The target is a bacteriocin transport accessory protein from Carnobacteriaceae.

Target sequence: MSVSPQEFLQLAESFNEVTPEKAEELLEAGQGSIVFVGRETCPFCCQFIPRLHQVAQDQDLTINFLHSQHPDYLEAISDFREKYEVPTVPALLYSDDSTDGVKSVSDSSMSEADIKSFINL

Starting minibinder sequence: SGKVREEFEELKEENIERFVKLNDEELMEAYEETLGKFLRERMKRGLITLREMSEMRDEFDAELMRRFMERQQ

Predicted complex (target, then binder):
Amino acid sequence: MSVSPQEFLQLAESFNEVTPEKAEELLEAGQGSIVFVGRETCPFCCQFIPRLHQVAQDQDLTINFLHSQHPDYLEAISDFREKYEVPTVPALLYSDDSTDGVKSVSDSSMSEADIKSFINL
Amino acid sequence: SGKVREEFEELKEENIERFVKLNDEELMEAYEETLGKFLRERMKRGLITLREMSEMRDEFDAELMRRFMERQQ
């Protein structure tokens, strides 16, 4: 079920908002960091965030949130999306010891089970 | 390119009003069959970059959301 832009922002308050530089640092460390890229003015992001939020609550996870259009970092966000091949939001990125680098997926239809599988749970 | 940008604006104008009437599942299917297909084909042909694709998707999504919000008033 989709949420309004205002509800998106309320749910995202529970996430750890990061800069593009911090997101890259976390992903390159390969320590199980989860990065969500999205924005409240994207209908598919508003479809996705309630399922992501539910997984995070149920599994007690930290979600690192990169706003896809944060005005202070527009160019750096574009560089990040190009580097990790994220032309579409919503997107999840993840890396740990078992991944071959940083993996990403852009699929707003992922179920909670799909999300858990993507982050190796 | 200017031609792809022009085609994109026409696609947006032709589809947004229909899209805002769709449920989530119908919207995803229609979006991918129109905008998704449009962008993938042009990227395969080298007519747009990944950065240009993301910009166009972001623009389309924002206009779609704006129209959704207008309908709910």

All structures and shifts in binding described here are computed predictions, not measurements.

True or false: changing the binder with L50→M, R51→N and M65→Q would boost its predicted affinity. False; predicted affinity falls sharply, and the starting design remains the template. In that design, the binder's R51 forms salt bridges with target E75, D79 and E82, while its M65 lies against target P5, T41, P43 and C46. Losing the charge and making that nonpolar side chain polar may both hurt, but the variant has no reliable placement to inspect.

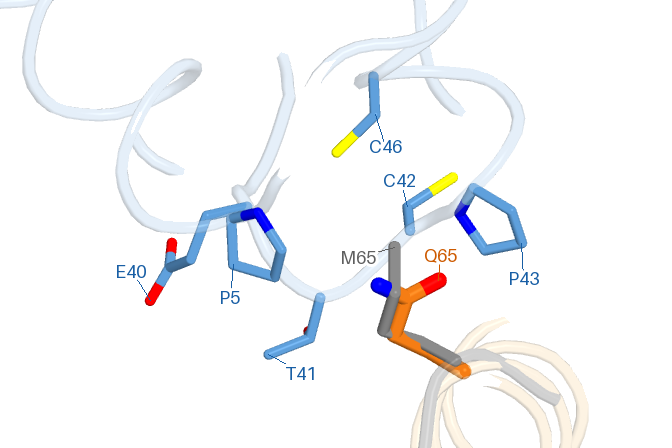
M65→Q near target P5, T41 and P43, with the old side chain gray, the new one orange and target residues blue. Only one of the repeated predictions is pictured each time, with dashes for its possible hydrogen bonds; the discussion ignores those that don't recur across predictions.

Do Y31→K, L50→H and D61→W leave binding intact? No, they are predicted to impair it severely. The template's Y31 rests on target F44, its L50 on target E85 and P87, and its D61 on target C42. Lysine gives up an aromatic contact, and tryptophan may be too large for its site, though how this variant would sit is uncertain.

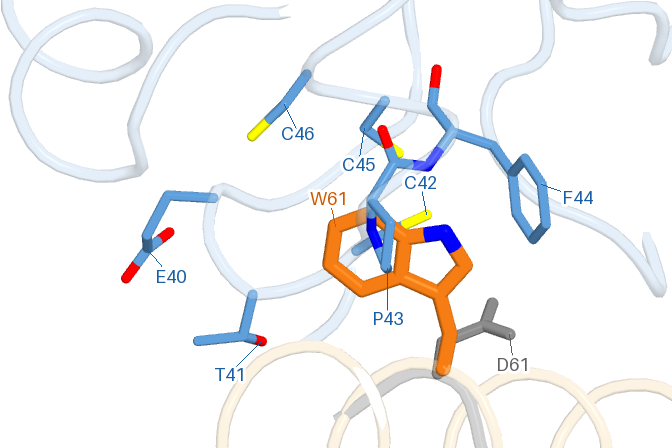
D61→W, laid onto the template's pose, near target C42, P43 and F44.

True or false: L50→R, S54→M and A62→S make a weaker binder. False, it is predicted to become stronger, and this variant becomes the template. All three changes lie on the binder's third helix. M54 keeps the serine's contact with target P87 and also reaches target R81, while S62 gains a hydrogen bond to target R39. These gains may outweigh the losses: R50 gives up the leucine's contacts and only grazes target E82, and binder R57 loses its hydrogen bond to target T88.

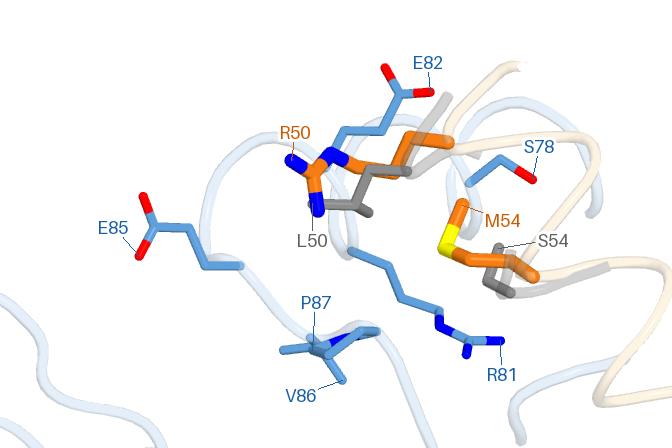
S54→M and L50→R near target R81, E82, E85 and P87.

For the R57→N variant, which way does binding move, if at all? Upward: predicted binding improves, and the change joins the template. Like the arginine, N57 leans on target T88, but it also hydrogen bonds to the backbone of target P87. A short amide seems well matched to this loop. Elsewhere, binder L64 gains contact with target F44, while binder D58 loses some packing against target R39.

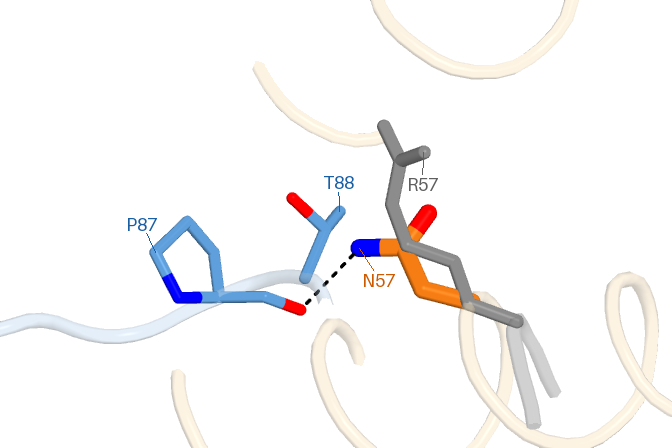
R57→N beside target P87 and T88.

Would D24→Q, N57→L and D61→Y boost affinity? No; modelled affinity drops steeply, and no dependable arrangement of the complex emerges. Leucine's side chain cannot reproduce the hydrogen bond from binder N57 to target P87. Tyrosine adds a bulky ring where binder D61 meets target C42 and F44. Either could be responsible, as could the change at position 24, which faces target Q47.

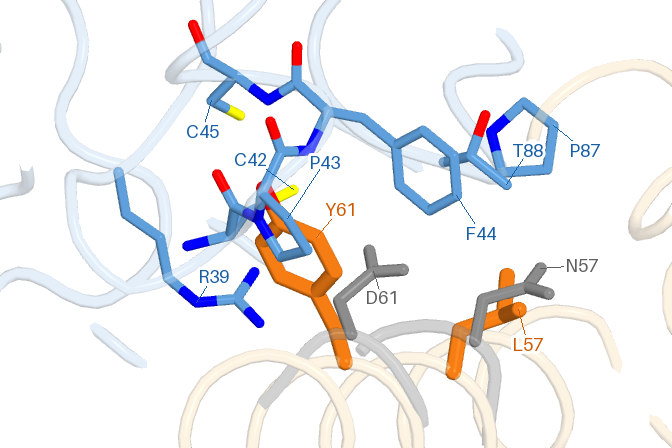
D61→Y and N57→L, overlaid on the template's pose, with target C42, F44, P87 and T88.

Is binding preserved with R51→N, M54→Y and L64→I? No, it is expected to suffer badly. Binder N51 hydrogen bonds to target E82 but forfeits the arginine's salt bridges, and I64 keeps target P43 but loses F44. Binder Y54 lies against target R81, V86 and P87, and D61 gains a salt bridge to target R39. The new contacts apparently fail to make up for the lost ones.

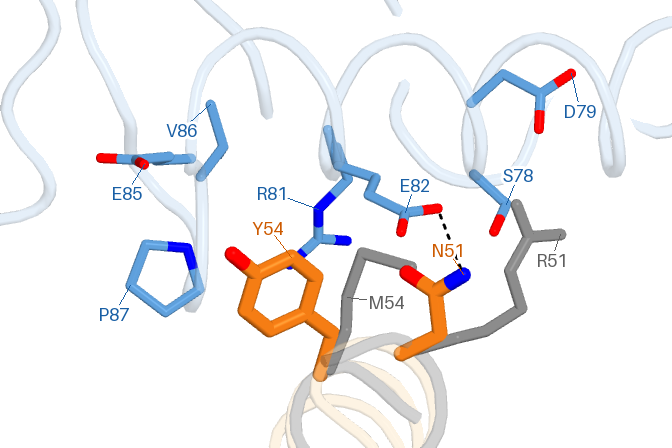
M54→Y and R51→N near target D79, R81, E82 and P87.

True or false: D58→Y weakens the binder. True, it is predicted to become far weaker and can no longer be placed with confidence. In the template, D58 forms salt bridges with target R39 and R81, plus a backbone hydrogen bond with that R39. This round isolates the position, suggesting that the site between these arginines needs a negative charge, a small side chain, or both.

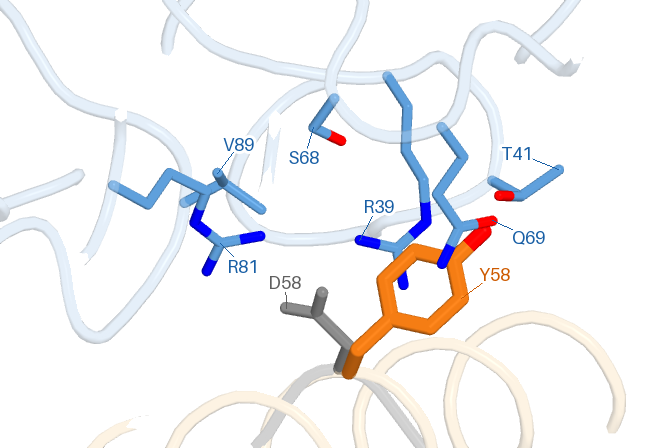
D58→Y, laid onto the template's pose, near target R39, Q69 and R81.

In which direction, if any, do D24→N, M28→A and D61→V move binding? Downward: computed binding deteriorates greatly, leaving the binder's position uncertain. The template's D24 touches target Q47, its M28 target D107, and its D61 target C42 and F44. Alanine shortens the reach at 28, and branched valine is poorly suited to a helix, but their effects cannot be separated here.

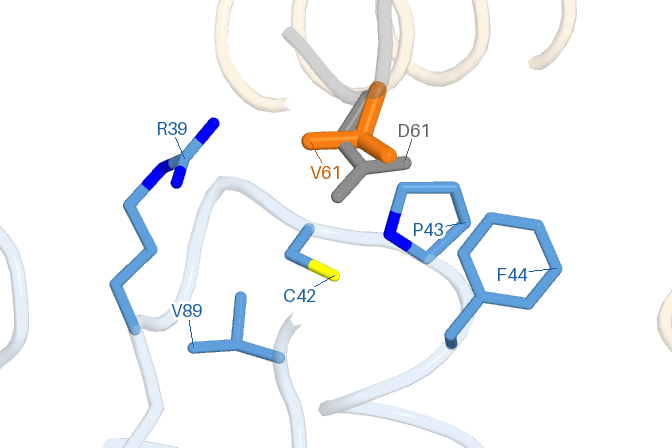
D61→V near target R39, C42 and F44.

True or false: M28→Q, R51→K and L64→I would raise affinity. False; predicted affinity goes down. Binder K51 still touches target S78 but makes none of the arginine's salt bridges, so positive charge alone may be insufficient there. I64 again loses target F44, although binder Q28 and F60 now both contact that ring.

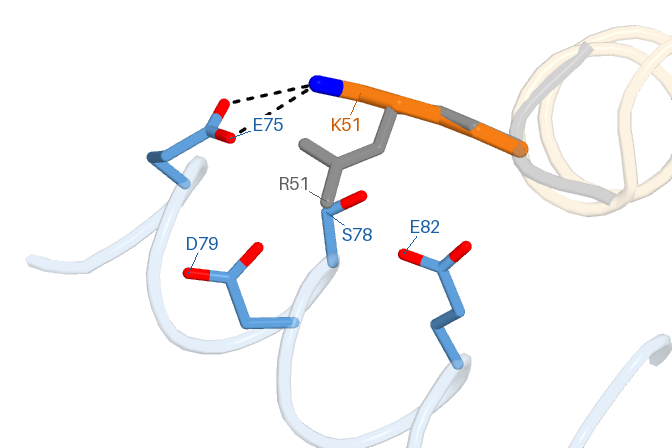
R51→K near target E75, S78, D79 and E82.

Do D24→T, R51→H and M54→W leave binding unharmed? No, modelled binding is heavily impaired, with no trustworthy fit to the target. Histidine is shorter than arginine and mostly neutral, so it is unlikely to keep the salt bridges to target E75, D79 and E82. Tryptophan may also crowd the spot where the binder's flexible M54 lies along target S78 and R81.

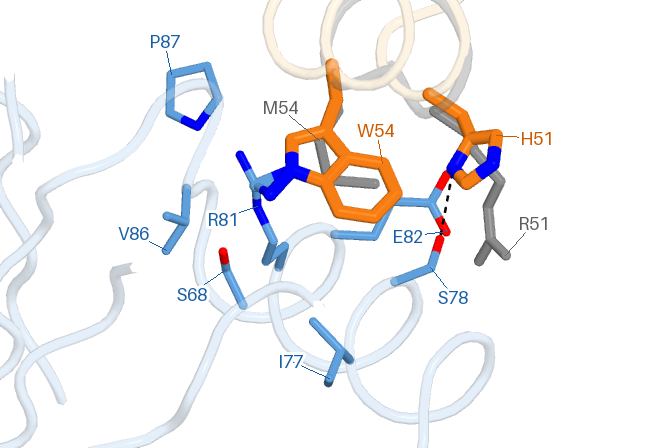
M54→W and R51→H near target S78, R81 and E82.

True or false: N57→D, D58→N and L64→Y produce a weaker binder. True, it is predicted to be much weaker, and its placement is unresolved. The negative charge moves from 58, where it pairs with target R39 and R81, to 57, where aspartate cannot donate a hydrogen bond to the backbone of target P87. Tyrosine may also fit poorly where binder L64 meets target P43 and F44.

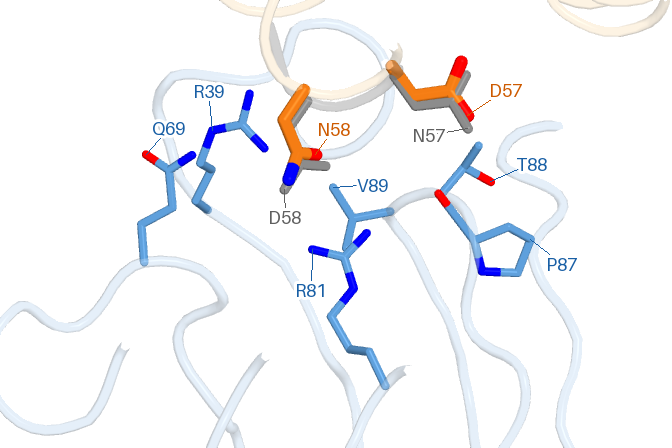
D58→N and N57→D, overlaid on the template's pose, with target R39, R81, P87 and T88.

For the variant with K44→E, R51→Q and M54→A, which way does binding go? Downward: predicted binding deteriorates by a wide margin. Binder Q51 hydrogen bonds to target S78 but has no salt bridges, and A54 touches target P87 instead of S78 and R81. Binder position 44 makes no consistent contact before or after, so the other changes are the likelier causes.

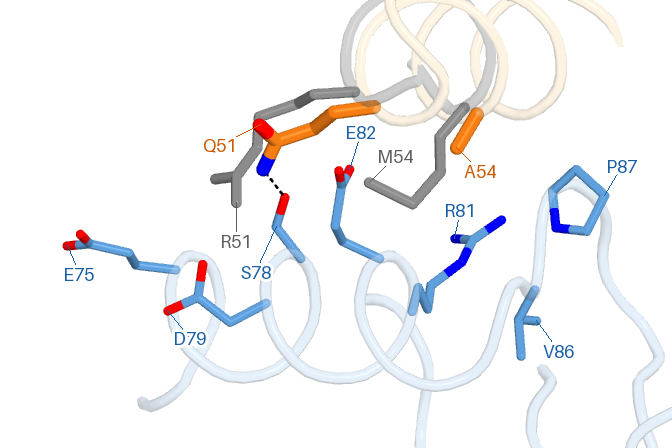
R51→Q and M54→A near target S78, R81, E82 and P87.

Would M65→Q on its own boost affinity? No; computed affinity goes down. The binder's methionine spreads over target P5, T41, C42 and P43. Glutamine keeps target T41 and P43 and hydrogen bonds to the backbone of E40, but loses P5 and C42. Although binder M53 also picks up target P87, the broad nonpolar contact appears to be worth more than these gains.

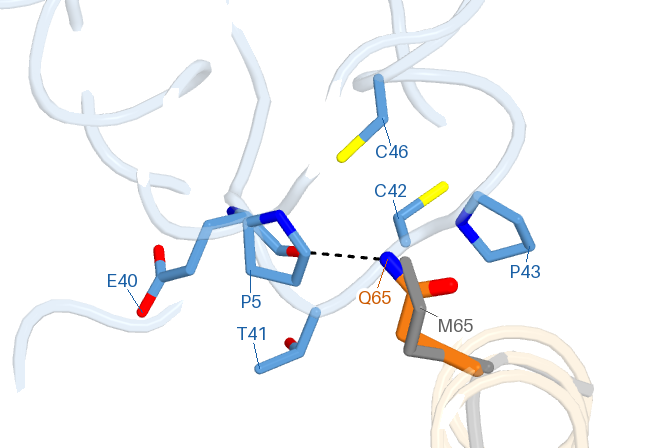
M65→Q near target P5, E40, T41 and P43.

Does binding stay intact with N57→M, M65→L and M69→L? No, it is predicted to weaken drastically, and the complex cannot be modelled reliably. Methionine at 57 cannot supply the asparagine's hydrogen bond to target P87. The leucines remain nonpolar, but being shorter and branched they may miss target P5, which both of the template's methionines reach.

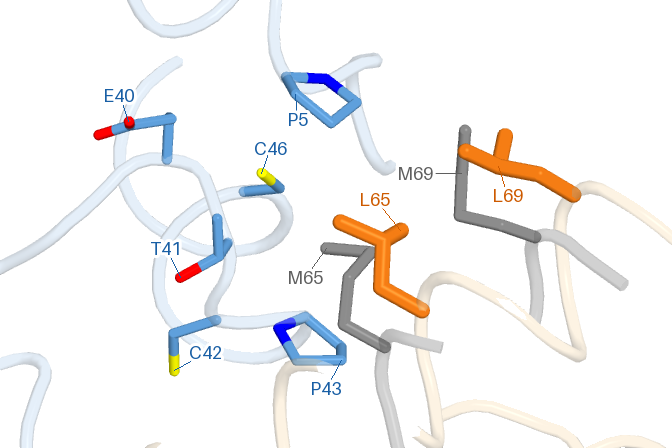
M65→L and M69→L near target P5, T41 and P43.

True or false: D61→N makes the binder weaker. True, its predicted binding weakens. Asparagine sits against target C42 and F44 just as aspartate does, so the contacts do not explain the result. Since the side chains are similar in size, the lost negative charge is a possible cause.

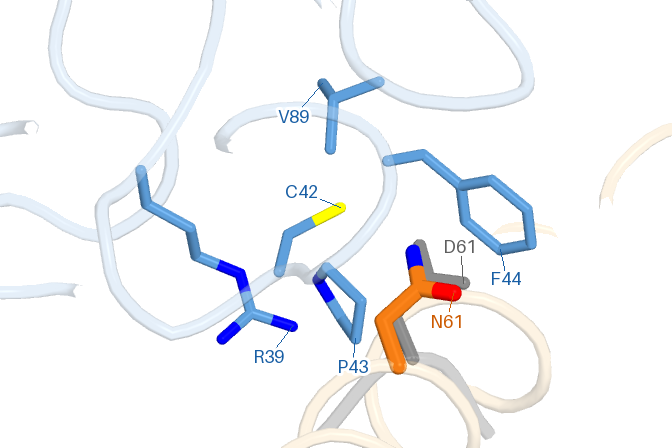
D61→N near target R39, C42 and F44.

What direction, if any, does binding take with F19→M, D24→E and E55→K? Upward: predicted binding improves, and all three changes enter the template. On the binder's second helix, E24 keeps the contact with target Q47 and adds a hydrogen bond to the backbone of target S2, plausibly through its extra length. Binder positions 19 and 55 have no lasting target contact before or after, but this round cannot rule out a contribution from them.

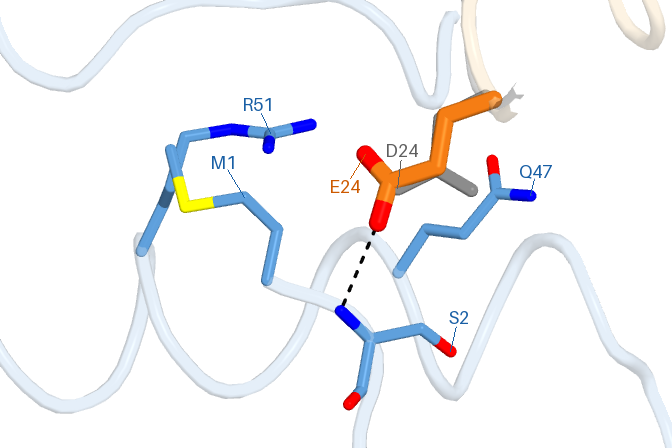
D24→E near target M1, S2 and Q47.

True or false: L27→R, D58→N and L64→V would increase affinity. False; expected affinity plunges, and the binder finds no convincing position. The template's L27 and L64 both rest on target F44, a nonpolar contact that charged arginine and shorter valine probably serve less well. Neutral N58 also cannot form salt bridges with target R39 and R81.

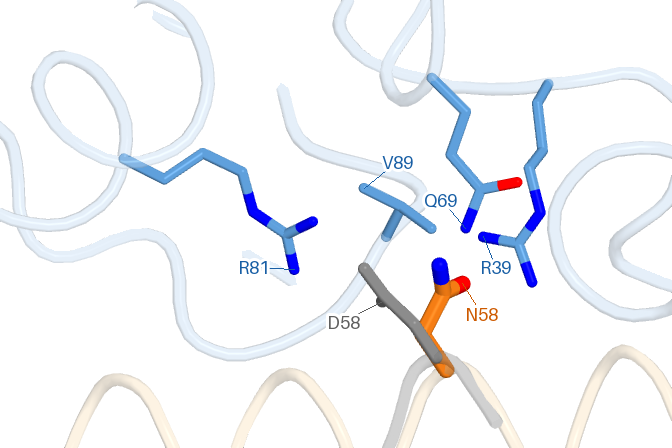
D58→N, laid onto the template's pose, near target R39 and R81.

Which design comes out best overall? It is the template carrying F19→M, D24→E, L50→R, S54→M, E55→K, R57→N and A62→S. It is predicted to bind far better than the starting design, with a confidently modelled interface.

Final sequence: SGKVREEFEELKEENIERMVKLNEEELMEAYEETLGKFLRERMKRGLITRREMMKMNDEFDSELMRRFMERQQ

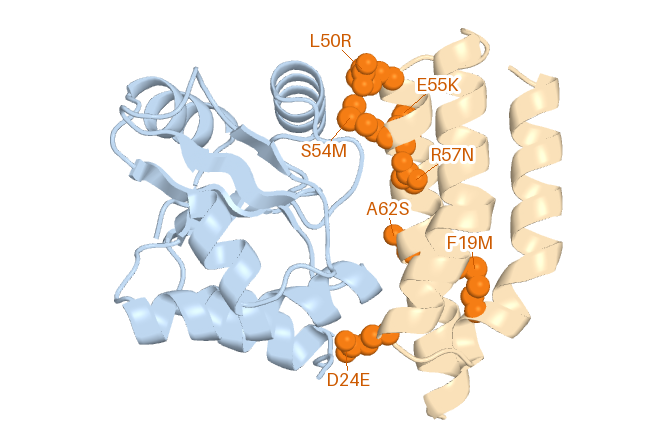
The whole final complex, with the target pale blue, the binder pale orange and side chains that differ from the start as orange spheres.

What does this target want from a binder? The predictions favor matched charges along the binder's third helix: arginine at 51 for target D79 and E82, and aspartate at 58 for target R39 and R81. They favor asparagine at 57 for the backbone of target P87, and aspartate at 61 beside target C42 and F44. They also favor nonpolar cover, with binder L27, Y31 and L64 on target F44, binder L64, M65 and F68 on target P43, and binder M65 and M69 on target P5.

Single changes support the choices at binder positions 57, 58, 61 and 65. Glutamate at 24, methionine at 54 and serine at 62 add contacts with target S2, R81 and R39 respectively, but each arrives alongside other changes, and the evidence for 51 and 64 is likewise shared. The predictions disfavor designs that replace binder R51, remove the acids at 58 or 61, swap L64 for another shape, make 65 polar, or put large rings at 54, 58 or 61.